User: The target is Guanylate cyclase domain-containing protein and the binder is a nanobody, with residues numbered sequentially along each chain.
Target sequence: MNVNDGTIDAVYELVVGVDVRKSSAYDDRGKVRMRRQLYTVLNRAFGLAGVPATAVHQEDRGDGVLATIASSVPPSRIVGVWLTEVHEQLRQENENAELPLGLRIGLHVGPVTHDAKGVSGHAVDLACRLTDADAGRHLLERERADLVVVVSDSLYREVVRHGGRFVDPGHYAPARLALKDDEVPAWLRLPGRPRPEALTPAAPAAPGGPDRPDAPEDPPAPIPGPVAPPVAPGGISFGEIQVDGDLSVNQGNTYRAPVHIGRTVKGGHRA
Starting nanobody: QVQLQESGGGLVQAGGSLRLSCAASGNTFGINNMGWYRQAPGKEREFVAAIFVFDITEYADSVKGRFTISRDNAKNTVYLQMNSLKPEDTAVYYCASGADRYWGQGTQVTVSS

Computed backbone of the complex, before any changes:
Amino acid sequence: MNVNDGTIDAVYELVVGVDVRKSSAYDDRGKVRMRRQLYTVLNRAFGLAGVPATAVHQEDRGDGVLATIASSVPPSRIVGVWLTEVHEQLRQENENAELPLGLRIGLHVGPVTHDAKGVSGHAVDLACRLTDADAGRHLLERERADLVVVVSDSLYREVVRHGGRFVDPGHYAPARLALKDDEVPAWLRLPGRPRPEALTPAAPAAPGGPDRPDAPEDPPAPIPGPVAPPVAPGGISFGEIQVDGDLSVNQGNTYRAPVHIGRTVKGGHRA
Amino acid sequence: QVQLQESGGGLVQAGGSLRLSCAASGNTFGINNMGWYRQAPGKEREFVAAIFVFDITEYADSVKGRFTISRDNAKNTVYLQMNSLKPEDTAVYYCASGADRYWGQGTQVTVSS
């Protein structure tokens, strides 16, 4: 089936926003190395999670990446195995690094339009705003972590809350994020770490704070209590790959997960 | 508008080789990951191989070790070198990209015993 650029229909996709911590600290040669590291981390993780490269659209944003993932890939694979692998690949890249790569990742599922200029739509805007949220920046710094994940409320409710392989709702903390003229619920996680402590508004930054992109006012009051039901202890599936022994890390990205990738590509794009 | 055009299919004896090409044309902004699927008569389309930017590759188990995917970024073209072909490899091979939004028309590969 041919897709005609003159027909611009929105399709529900998972949107992945990725920003690099303190990208202004890299000089020109450092930015080249940083971008290679960034793509290596993300794409090795896609490979290890059994996500075919054709299902991943990526746009370079200089200091980050914007990606969309075809609807044939279950979002649970991204919030589960893929995030686990991003954390592991990032840890490996940062071993003995002079300037460790730090990432903020925003995730949302919604309608996405693809055209000659790239991807657009309100789902893209929301994912980018989640990626840029001050709460995520503060957690990354406060916890001295290299990876923080911000998930939209809808993605949490529809996918994360149900748990699954490498998906543990108990590792997410609810938050209300100030996004320009609005306040939206979202969920934050530090892969490899327990559930973040309550997201208390950071003490006001020193007046004349650095040239950060527009940090909004103080976040809302600390989380007023669980927004989602508590996660049952027995539902914790953390850090372990439980495919029938097939999934492995490989320099050539050789995969042993044919069930999820070798399956028929479903959806309305059949020839 | 992005178009993908496959070439290089044909009839070959078991044990033989073919090289498929997929050229991307039109507005190629954002097309950086490409790959191959195949569909045999009466079967569902299945993943074969794909390549990410910076040449990270993926292969279905059934073709690993026999097929090699590569790319030429200057030509916006991806290649599938298929060696040690088997009758089970007989299918229409499709190129895909752009979060599976863009597909070629397909090229027939027939492997005779």
């Amino acid at each position: 089936m041919n897709v005609n650029d003159g027909t611009i229909d929105a399709v529900y996709e998972l949107v992945v926003g990725v920003d690099v911590r303190k990208s202004s600290a890299y000089d020109d040669r450092g930015k080249v190395r940083m971008r290679r590291q960034l793509y290596t981390v993300l794409n090795r993780a896609f490979g290890l999670a059994g996500v075919p490269a054709t299902a991943v659209h990526q746009e370079d944003r200089g200091d980050g990446v914007l990606a969309t993932i075809a609807s044939s890939v279950p979002p649970s694979r991204i919030v589960g195995v893929w995030l686990t692998e991003v954390h592991e690949q990032l840890r490996q890249e940062n071993e003995n690094a002079e300037l460790p790569l730090g990432l903020r990742i925003g995730l949302h599922v919604g309608p996405v339009t693809h055209d000659a200029k790239g991807v657009s739509g309100h789902a893209v805007d929301l994912a980018c705003r989640l990626t840029d949220a001050d709460a995520g920046r503060h957690l990354l710094e406060r916890e001295r972590a290299d990876l923080v994940v911000v998930v939209s409320d809808s993605l949490y409710r529809e996918v994360v809350r149900h748990g699954g392989r490498f998906v543990d709702p108990g590792h997410y903390a609810p938050a209300r994020l100030a996004l320009k003229d609005d306040e939206v619920p979202a969920w934050l996680r530090l892969p490899g770490r327990p559930r973040p402590e309550a997201l208390t508004p950071a003490a006001p930054a020193a007046p004349g704070g650095p040239d950060r992109p527009d940090a909004p006012e103080d976040p809302p009051a600390p989380i007023p209590g669980p927004v989602a039901p508590p996660v049952a202890p027995g539902g914790i599936s953390f850090g372990e790959i439980q495919v029938d022994g097939d999934l492995s890390v490989n320099q050539g990205n050789t995969y042993r997960a044919p069930v999820h990738i070798g399956r028929t590509v479903k959806g309305g794009h059949r020839a | 508008q992005v178009q993908l055009q496959e070439s290089g299919g044909g009839l070959v004896q078991a044990g033989g080789s073919l090289r498929l090409s997929c050229a991307a044309s039109g507005n190629t902004f954002g097309i950086n990951n490409m790959g191959w699927y195949r569909q045999a008569p009466g079967k569902e389309r299945e993943f074969v191989a794909a390549i990410f930017v910076f040449d990270i590759t993926e292969y279905a188990d059934s073709v690993k070790g026999r097929f090699t995917i590569s790319r030429d970024n200057a030509k916006n073209t991806v290649y599938l070198q298929m060696n040690s072909l088997k009758p089970e490899d007989t299918a229409v091979y499709y190129c895909a990209s752009g979060a599976d939004r863009y597909w070629g028309q397909g090229t027939q590969v027939t492997v005779s015993s």
None of the binders discussed here has been made or tested in a laboratory; their structures and their effects on binding are all computed. In the nanobody, what happens if Asn27 in CDR1 changes to Leu and Arg101 in CDR3 changes to Ser?

Reply: Predicted binding is much weaker, so the starting sequence stays the working design. Arg101 originally forms a salt bridge with the target's Glu13, and it hydrogen-bonds to and packs against the target's His114. Ser101 keeps only the packing on His114, while Leu27 loses Asn27's contact with target Ala116. Short, uncharged Ser cannot pair with acidic Glu13, which probably hurts, but the two changes are not separated here.

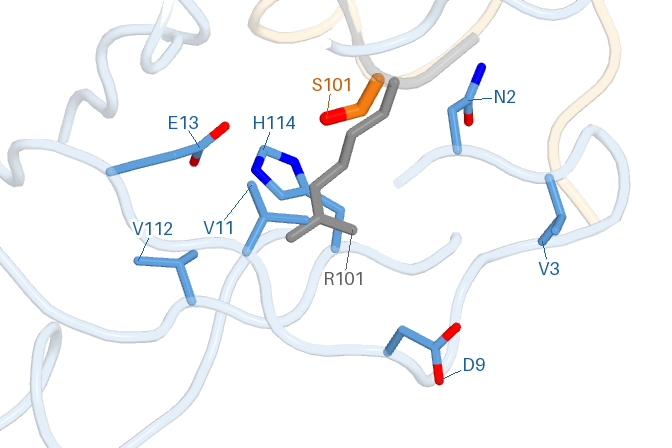
Arg101 to Ser near target residues Glu13, Val112 and His114, with the old side chain gray, the new one orange and the target's residues blue. Here and below, any dashes link polar atoms that lie close in one sampled model; the description keeps to bonds found in a majority of the models.

User: What about Asn32 to Thr in CDR1 together with Phe52 to Ser in CDR2?

Reply: This pair is predicted to be strongly damaging, and neither change is kept. In the working design, Asn32 hydrogen-bonds to the backbone of the target's Gln58, and Phe52 packs against target Asn43, Phe46, Ala53 and Val56. With both changes the model no longer settles on a reliable pose, so the new contacts cannot be read. Small, polar Ser may be a poor replacement for an aromatic ring on this largely nonpolar patch.

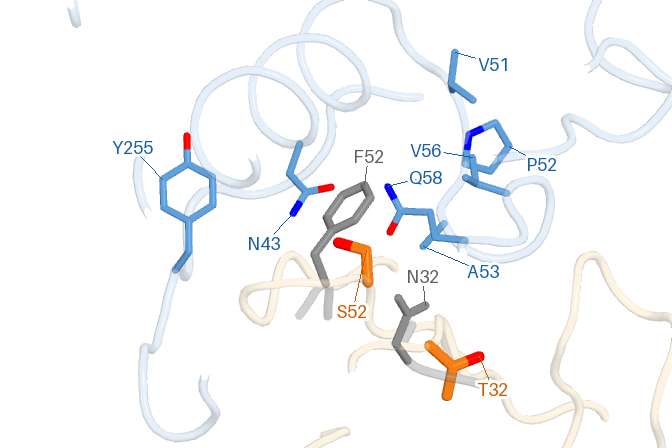
Asn32 to Thr and Phe52 to Ser, with target residues Asn43, Ala53, Val56 and Gln58.

User: And if Phe52 becomes Trp instead, with nothing else altered?

Reply: Predicted affinity decreases sharply, and Phe52 stays. Trp52 keeps all of Phe52's contacts and adds the target's Pro52. The pose shifts, though, and two CDR2 neighbors lose packing: Ile56 on target Asn43, and Glu58 on target Pro52. The larger ring may be displacing those neighbors.

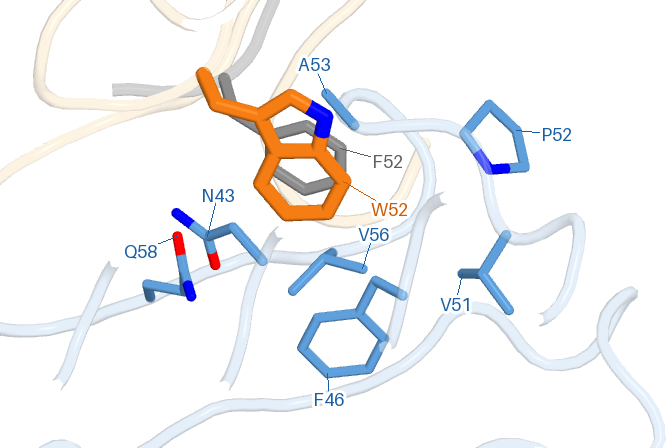
Phe52 to Trp, with target residues Asn43, Phe46, Pro52, Ala53 and Val56.

User: How does the working design respond to Ile56 to Leu plus Glu58 to Leu, both in CDR2?

Reply: The two together are expected to reduce affinity by a large margin, so both are dropped. Leu56 still packs on target Asn43 and also reaches Arg44 and Ile261. Glu58, however, had packed on the target's Pro52 and hydrogen-bonded to the backbone of its Ala53; Leu58 has only Gly47 to pack against. A likely factor is that Leu's side chain cannot form hydrogen bonds, although Leu56 may contribute too.

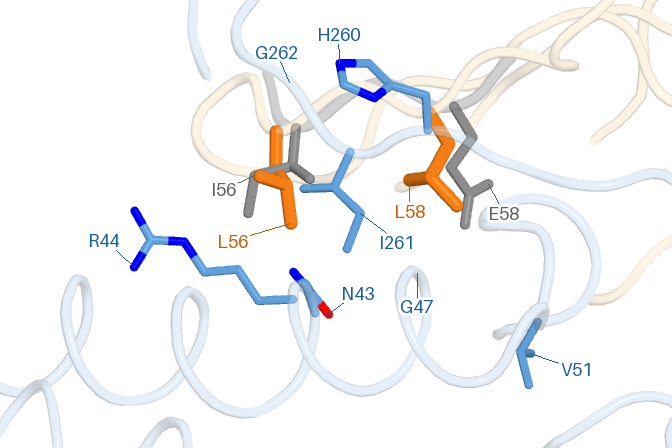
Ile56 to Leu and Glu58 to Leu, with target residues Asn43, Arg44, Gly47 and Ile261.

User: Suppose Glu58 changes to Asp, keeping the negative charge?

Reply: Predicted binding is again much weaker, and Glu58 remains. Asp58 loses both the packing on target Pro52 and the hydrogen bond to the Ala53 backbone, leaving only a faint contact with Gly47. Because the charge is unchanged, the shorter side chain is the likelier problem.

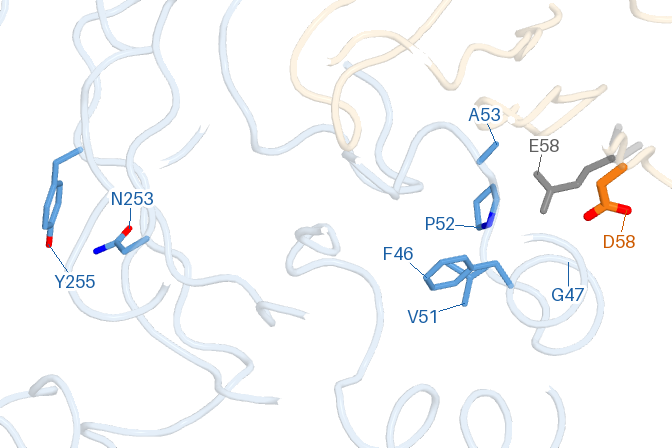
Glu58 to Asp, with target residues Gly47, Pro52 and Ala53.

User: What does Thr57 to Val in CDR2 do?

Reply: It is predicted to be advantageous, and Val57 is carried forward into the working design. The contacts do not explain why: neither Thr57 nor Val57 holds a steady contact with the target, and all that is visible is a shift in the pose.

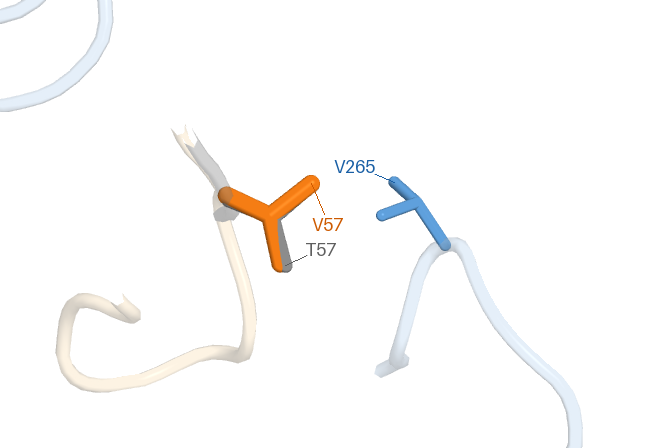
Thr57 to Val near target residue Val265, with the old binder laid onto the new pose.

User: With Val57 in place, how does Phe52 to Trp fare?

Reply: It is still predicted to be severely damaging, so Phe52 stays in the working design. Trp52 retains the packing on target Asn43, Phe46, Ala53 and Val56 and adds Pro52 and Gln58. Meanwhile the binder's Glu58 loses its packing on target Pro52. Extra aromatic surface evidently does not guarantee a better prediction, perhaps because the bulk disturbs Glu58.

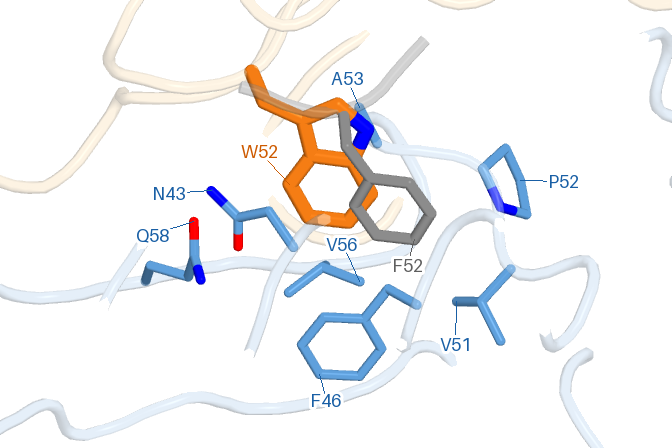
Phe52 to Trp in the design carrying Val57, with target residues Phe46, Pro52, Val56 and Gln58.

User: Now take Gly30 to Tyr in CDR1 with Glu58 to Gln in CDR2.

Reply: Predicted binding is stronger, and both changes join Val57 in the working design. Gly30 only grazed the target's His57 and Gln58. Tyr30 packs on target His57, His114 and Gly118, and its side chain hydrogen-bonds to the backbone of Asp115 and Gly118. Gln58 keeps Glu58's packing on target Pro52 and its hydrogen bond to the Ala53 backbone, and adds one to the Val51 backbone. Tyr probably helps by bringing both an aromatic ring and a polar group where Gly has no side chain, but the pair's shares remain unknown.

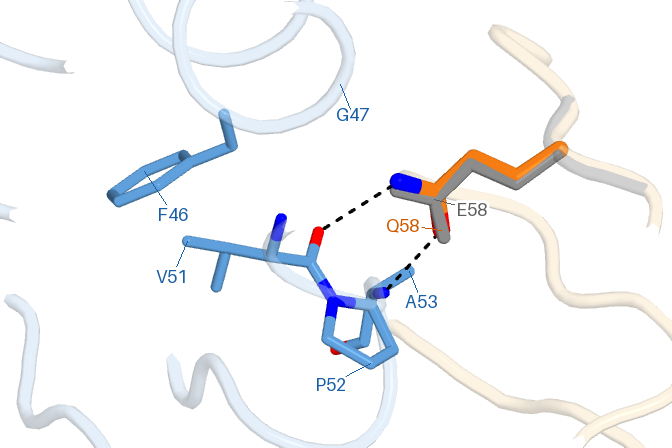
Glu58 to Gln, with target residues Val51, Pro52 and Ala53 and the old binder laid onto the new pose.

User: What follows from Ile51 to Pro in CDR2 and Asp100 to Ser in CDR3?

Reply: Affinity is predicted to fall steeply, so neither is kept. Ile51 and Pro51 alike make only slight contact with target Ala53. Asp100 pairs backbone to backbone with the target's Thr54, hydrogen-bonds to its side chain, and packs on Thr54, Ala55 and Ala70. Ser100 keeps the backbone pairing and hydrogen-bonds to the Thr54 backbone, but loses the packing. Its smaller size may be one cause; Pro51 could be another.

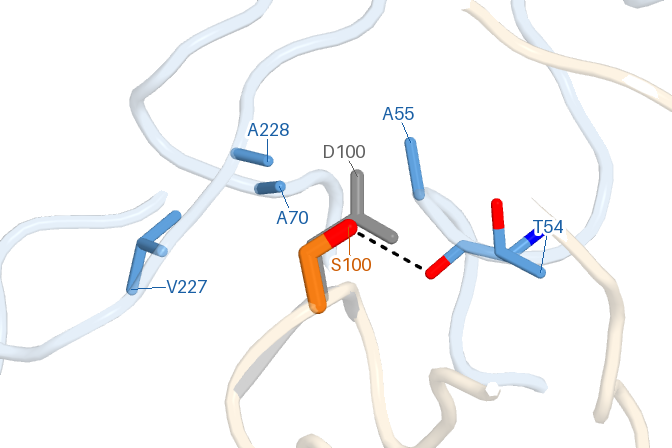
Asp100 to Ser, with target residues Thr54, Ala55 and Ala70 and the old binder laid onto the new pose.

User: And Gly35 to Asp in CDR1 with Tyr59 to Leu in CDR2?

Reply: The combination is predicted to be highly damaging, and the working design is unchanged. Gly35 lies close to the target's Thr54 but hardly touches it, and Tyr59 has no steady contact. After the changes no dependable pose emerges. Asp may be placing bulk and charge where there was no side chain, though Leu59 cannot be excluded as a cause.

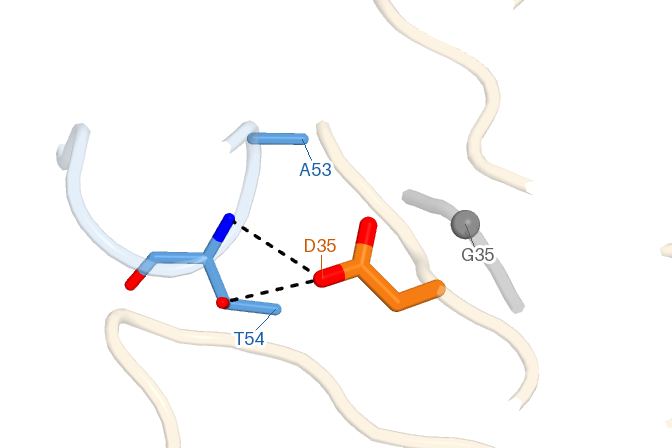
Gly35 to Asp, with target residues Ala53 and Thr54.

User: Would Phe29 to Met and Asn32 to Pro, both in CDR1, matter?

Reply: Together they are predicted to be tolerated, with binding about the same; lacking a gain, they are not carried forward. Met29 still packs on target Lys117 but loses Phe29's packing on Gly118 and its backbone hydrogen bond to His57. Pro32 loses Asn32's hydrogen bond to the Gln58 backbone. The unchanged prediction suggests that these contacts are not decisive in this design.

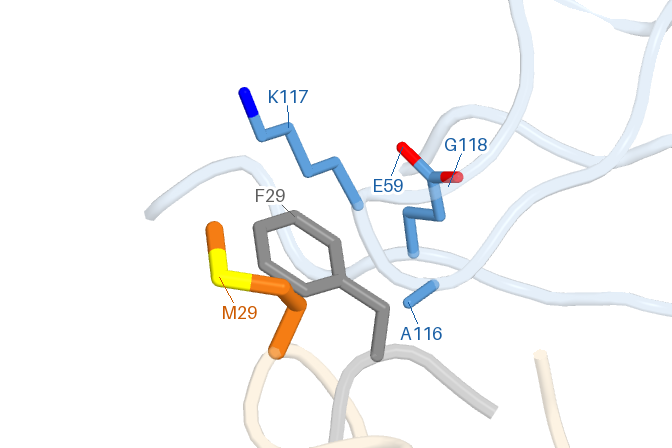
Phe29 to Met, with target residues Ala116, Lys117 and Gly118.

User: How about Ala99 to Gly and Asp100 to Lys, side by side in CDR3?

Reply: Predicted binding is far weaker, so Ala99 and Asp100 stay. Both positions keep their backbone pairing with target Thr54, but Gly99 loses Ala99's packing on Ala70. Lys100 gives up Asp100's side-chain hydrogen bond to Thr54 and gains one to Ser72. Nearby, the binder's Arg101 loses contacts with target Val11 and the Val112 backbone. Swapping a short acidic side chain for a long basic one may disturb this region, but Gly99 is not ruled out.

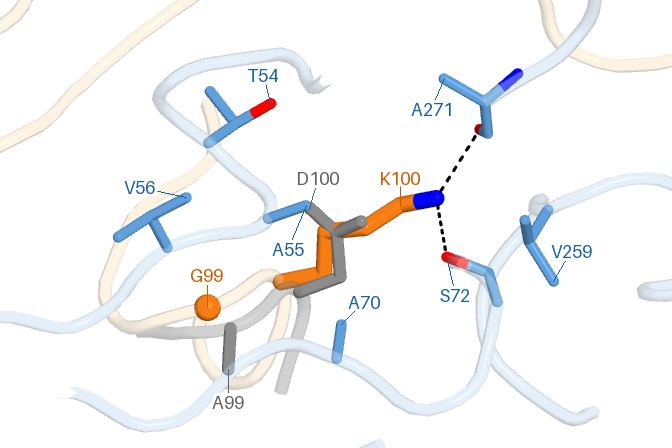
Ala99 to Gly and Asp100 to Lys, with target residues Thr54, Ala55, Ala70 and Ser72.

User: What if Phe52 changes to Trp and Phe54 to Asn, both in CDR2?

Reply: This pair is expected to enhance affinity, and both changes enter the working design. Trp52 packs on target Asn43, Phe46, Pro52, Ala53, Val56 and Gln58. Phe54 had packed on target Arg36 and Tyr39; Asn54 hydrogen-bonds to the Tyr39 backbone and to Asn43, and packs on both residues. The binder's Asp61 also gains a hydrogen bond to target His260. Polar Asn plausibly suits Asn43 better than Phe did. Trp52 fared badly without Asn54, but those designs also lacked Tyr30 and Gln58, so the credit cannot be assigned.

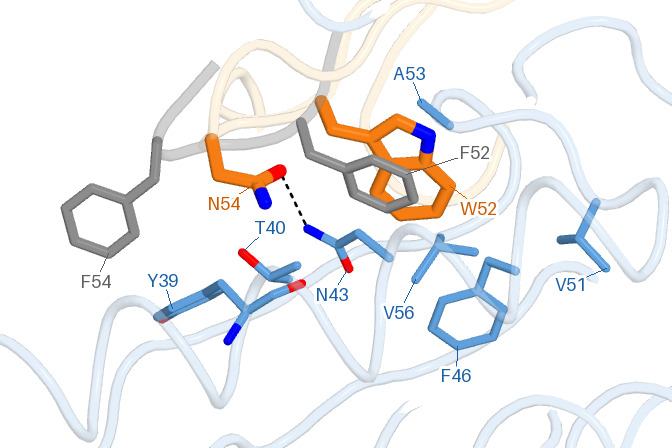
Phe52 to Trp and Phe54 to Asn, with target residues Tyr39, Asn43, Phe46 and Ala53.

User: Does Gly35 to Arg in CDR1 work alongside Tyr59 to Phe in CDR2?

Reply: No, a large loss of affinity is predicted, and both changes are discarded. Gly35 just grazes target Thr54, and Tyr59 just grazes Ile261. The altered design yields no trustworthy pose. Arg's large, charged side chain may not fit at position 35, although the pairing with Phe59 leaves that unproven.

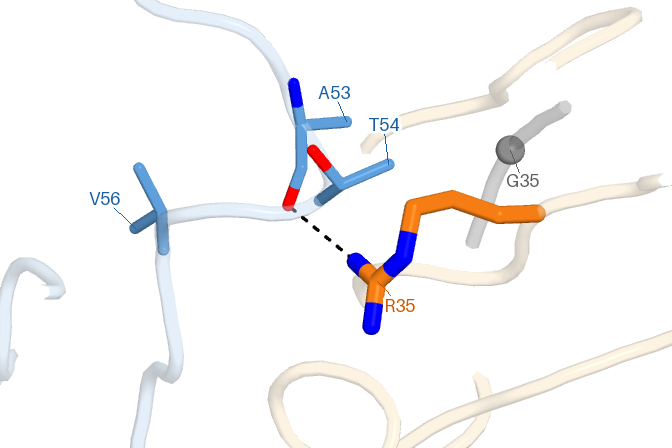
Gly35 to Arg, with target residues Ala53, Thr54 and Val56.

User: What about Asn33 to Leu in CDR1, alone?

Reply: Predicted affinity drops drastically, so Asn33 is retained. It packs on the target's Ala53 and hydrogen-bonds to both the Val56 backbone and Gln58. With Leu33 the model finds no reliable pose. Leu is similar in size but cannot make those hydrogen bonds, which is the likely reason.

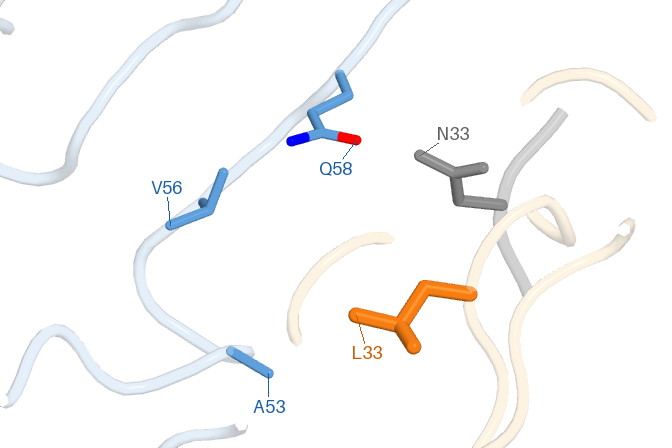
Asn33 to Leu, with target residues Ala53, Val56 and Gln58.

User: And Ile51 to Met in CDR2 with Arg101 to Ala in CDR3?

Reply: The pair is predicted to be severely damaging, and the working design stands. Met51, like Ile51, scarcely meets target Ala53. Arg101 has a salt bridge with the target's Glu13, hydrogen bonds to His114 and the backbones of Asp9 and Val112, and packing on Val11 and His114. Ala101 keeps only the His114 packing. Losing the charged, polar side chain is the probable main cause, but Met51 changes at the same time.

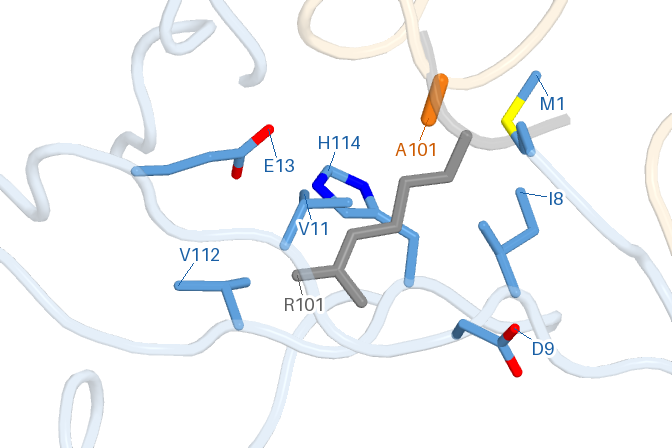
Arg101 to Ala, with target residues Asp9, Val11, Glu13, Val112 and His114.

User: Finally, what does Trp52 to Tyr do?

Reply: Predicted binding is weaker, though not drastically, and Trp52 stays. Tyr52 still packs on target Asn43, Phe46 and Ala53 and gains a hydrogen bond to the Val51 backbone, but it loses the packing on Pro52, Val56 and Gln58. The smaller aromatic surface may account for the drop.

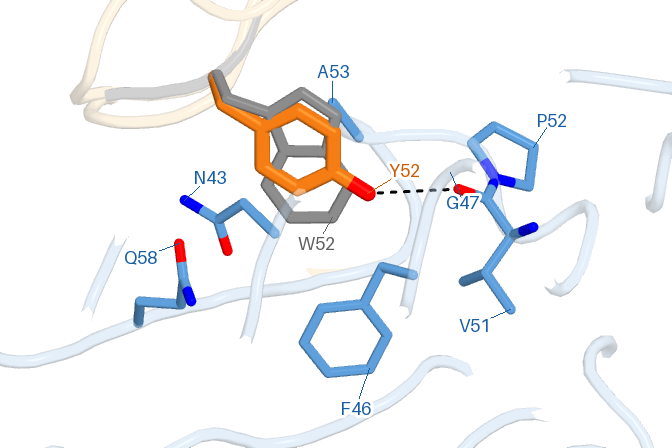
Trp52 to Tyr, with target residues Phe46, Val51, Pro52 and Gln58 and the old binder laid onto the new pose.

User: Which design is the overall best?

Reply: It is the one carrying Tyr30, Trp52, Asn54, Val57 and Gln58. Its predicted binding is far stronger than the starting nanobody's, and its modelled interface is confident.
Final nanobody: QVQLQESGGGLVQAGGSLRLSCAASGNTFYINNMGWYRQAPGKEREFVAAIWVNDIVQYADSVKGRFTISRDNAKNTVYLQMNSLKPEDTAVYYCASGADRYWGQGTQVTVSS

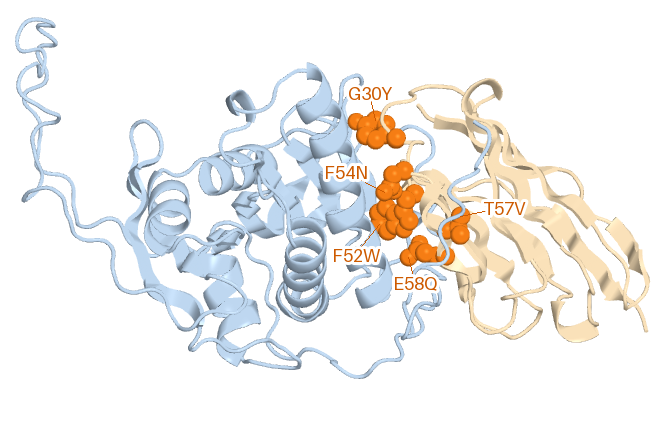
The whole final complex, with the target pale blue, the binder pale orange and the side chains that differ from the start shown as orange spheres.

User: So what does this target want from a binder?

Reply: The predictions favor polar side chains that reach exposed backbone, set around an aromatic anchor. In CDR1, Asn33 is the clearest requirement: it hydrogen-bonds to target Gln58 and the Val56 backbone, and Leu fails there on its own. Tyr at position 30 is favored near target His57, His114 and Gly118, though it was tried only alongside Gln58. Phe29 and Asn32 look more replaceable.

In CDR2, position 52 wants an aromatic ring against target Phe46, Ala53 and Val56. Trp is favored over Tyr in the final design, yet Trp was damaging in two earlier designs, so its value depends on its surroundings. Asn54 suits target Tyr39 and Asn43, with its separate share unknown. Position 58 needs a side chain long enough to hydrogen-bond to the Ala53 backbone: Glu and Gln do so, Asp falls short, and Leu, tried with another change, lacks the chemistry. Val57 helps for reasons the contacts do not show.

In CDR3, keep Arg101 for the target's Glu13 and His114, and Asp100 beside Thr54. Every replacement there was predicted to be harmful, but always with a second change. The same doubt covers Gly35, where adding a charged side chain is best avoided.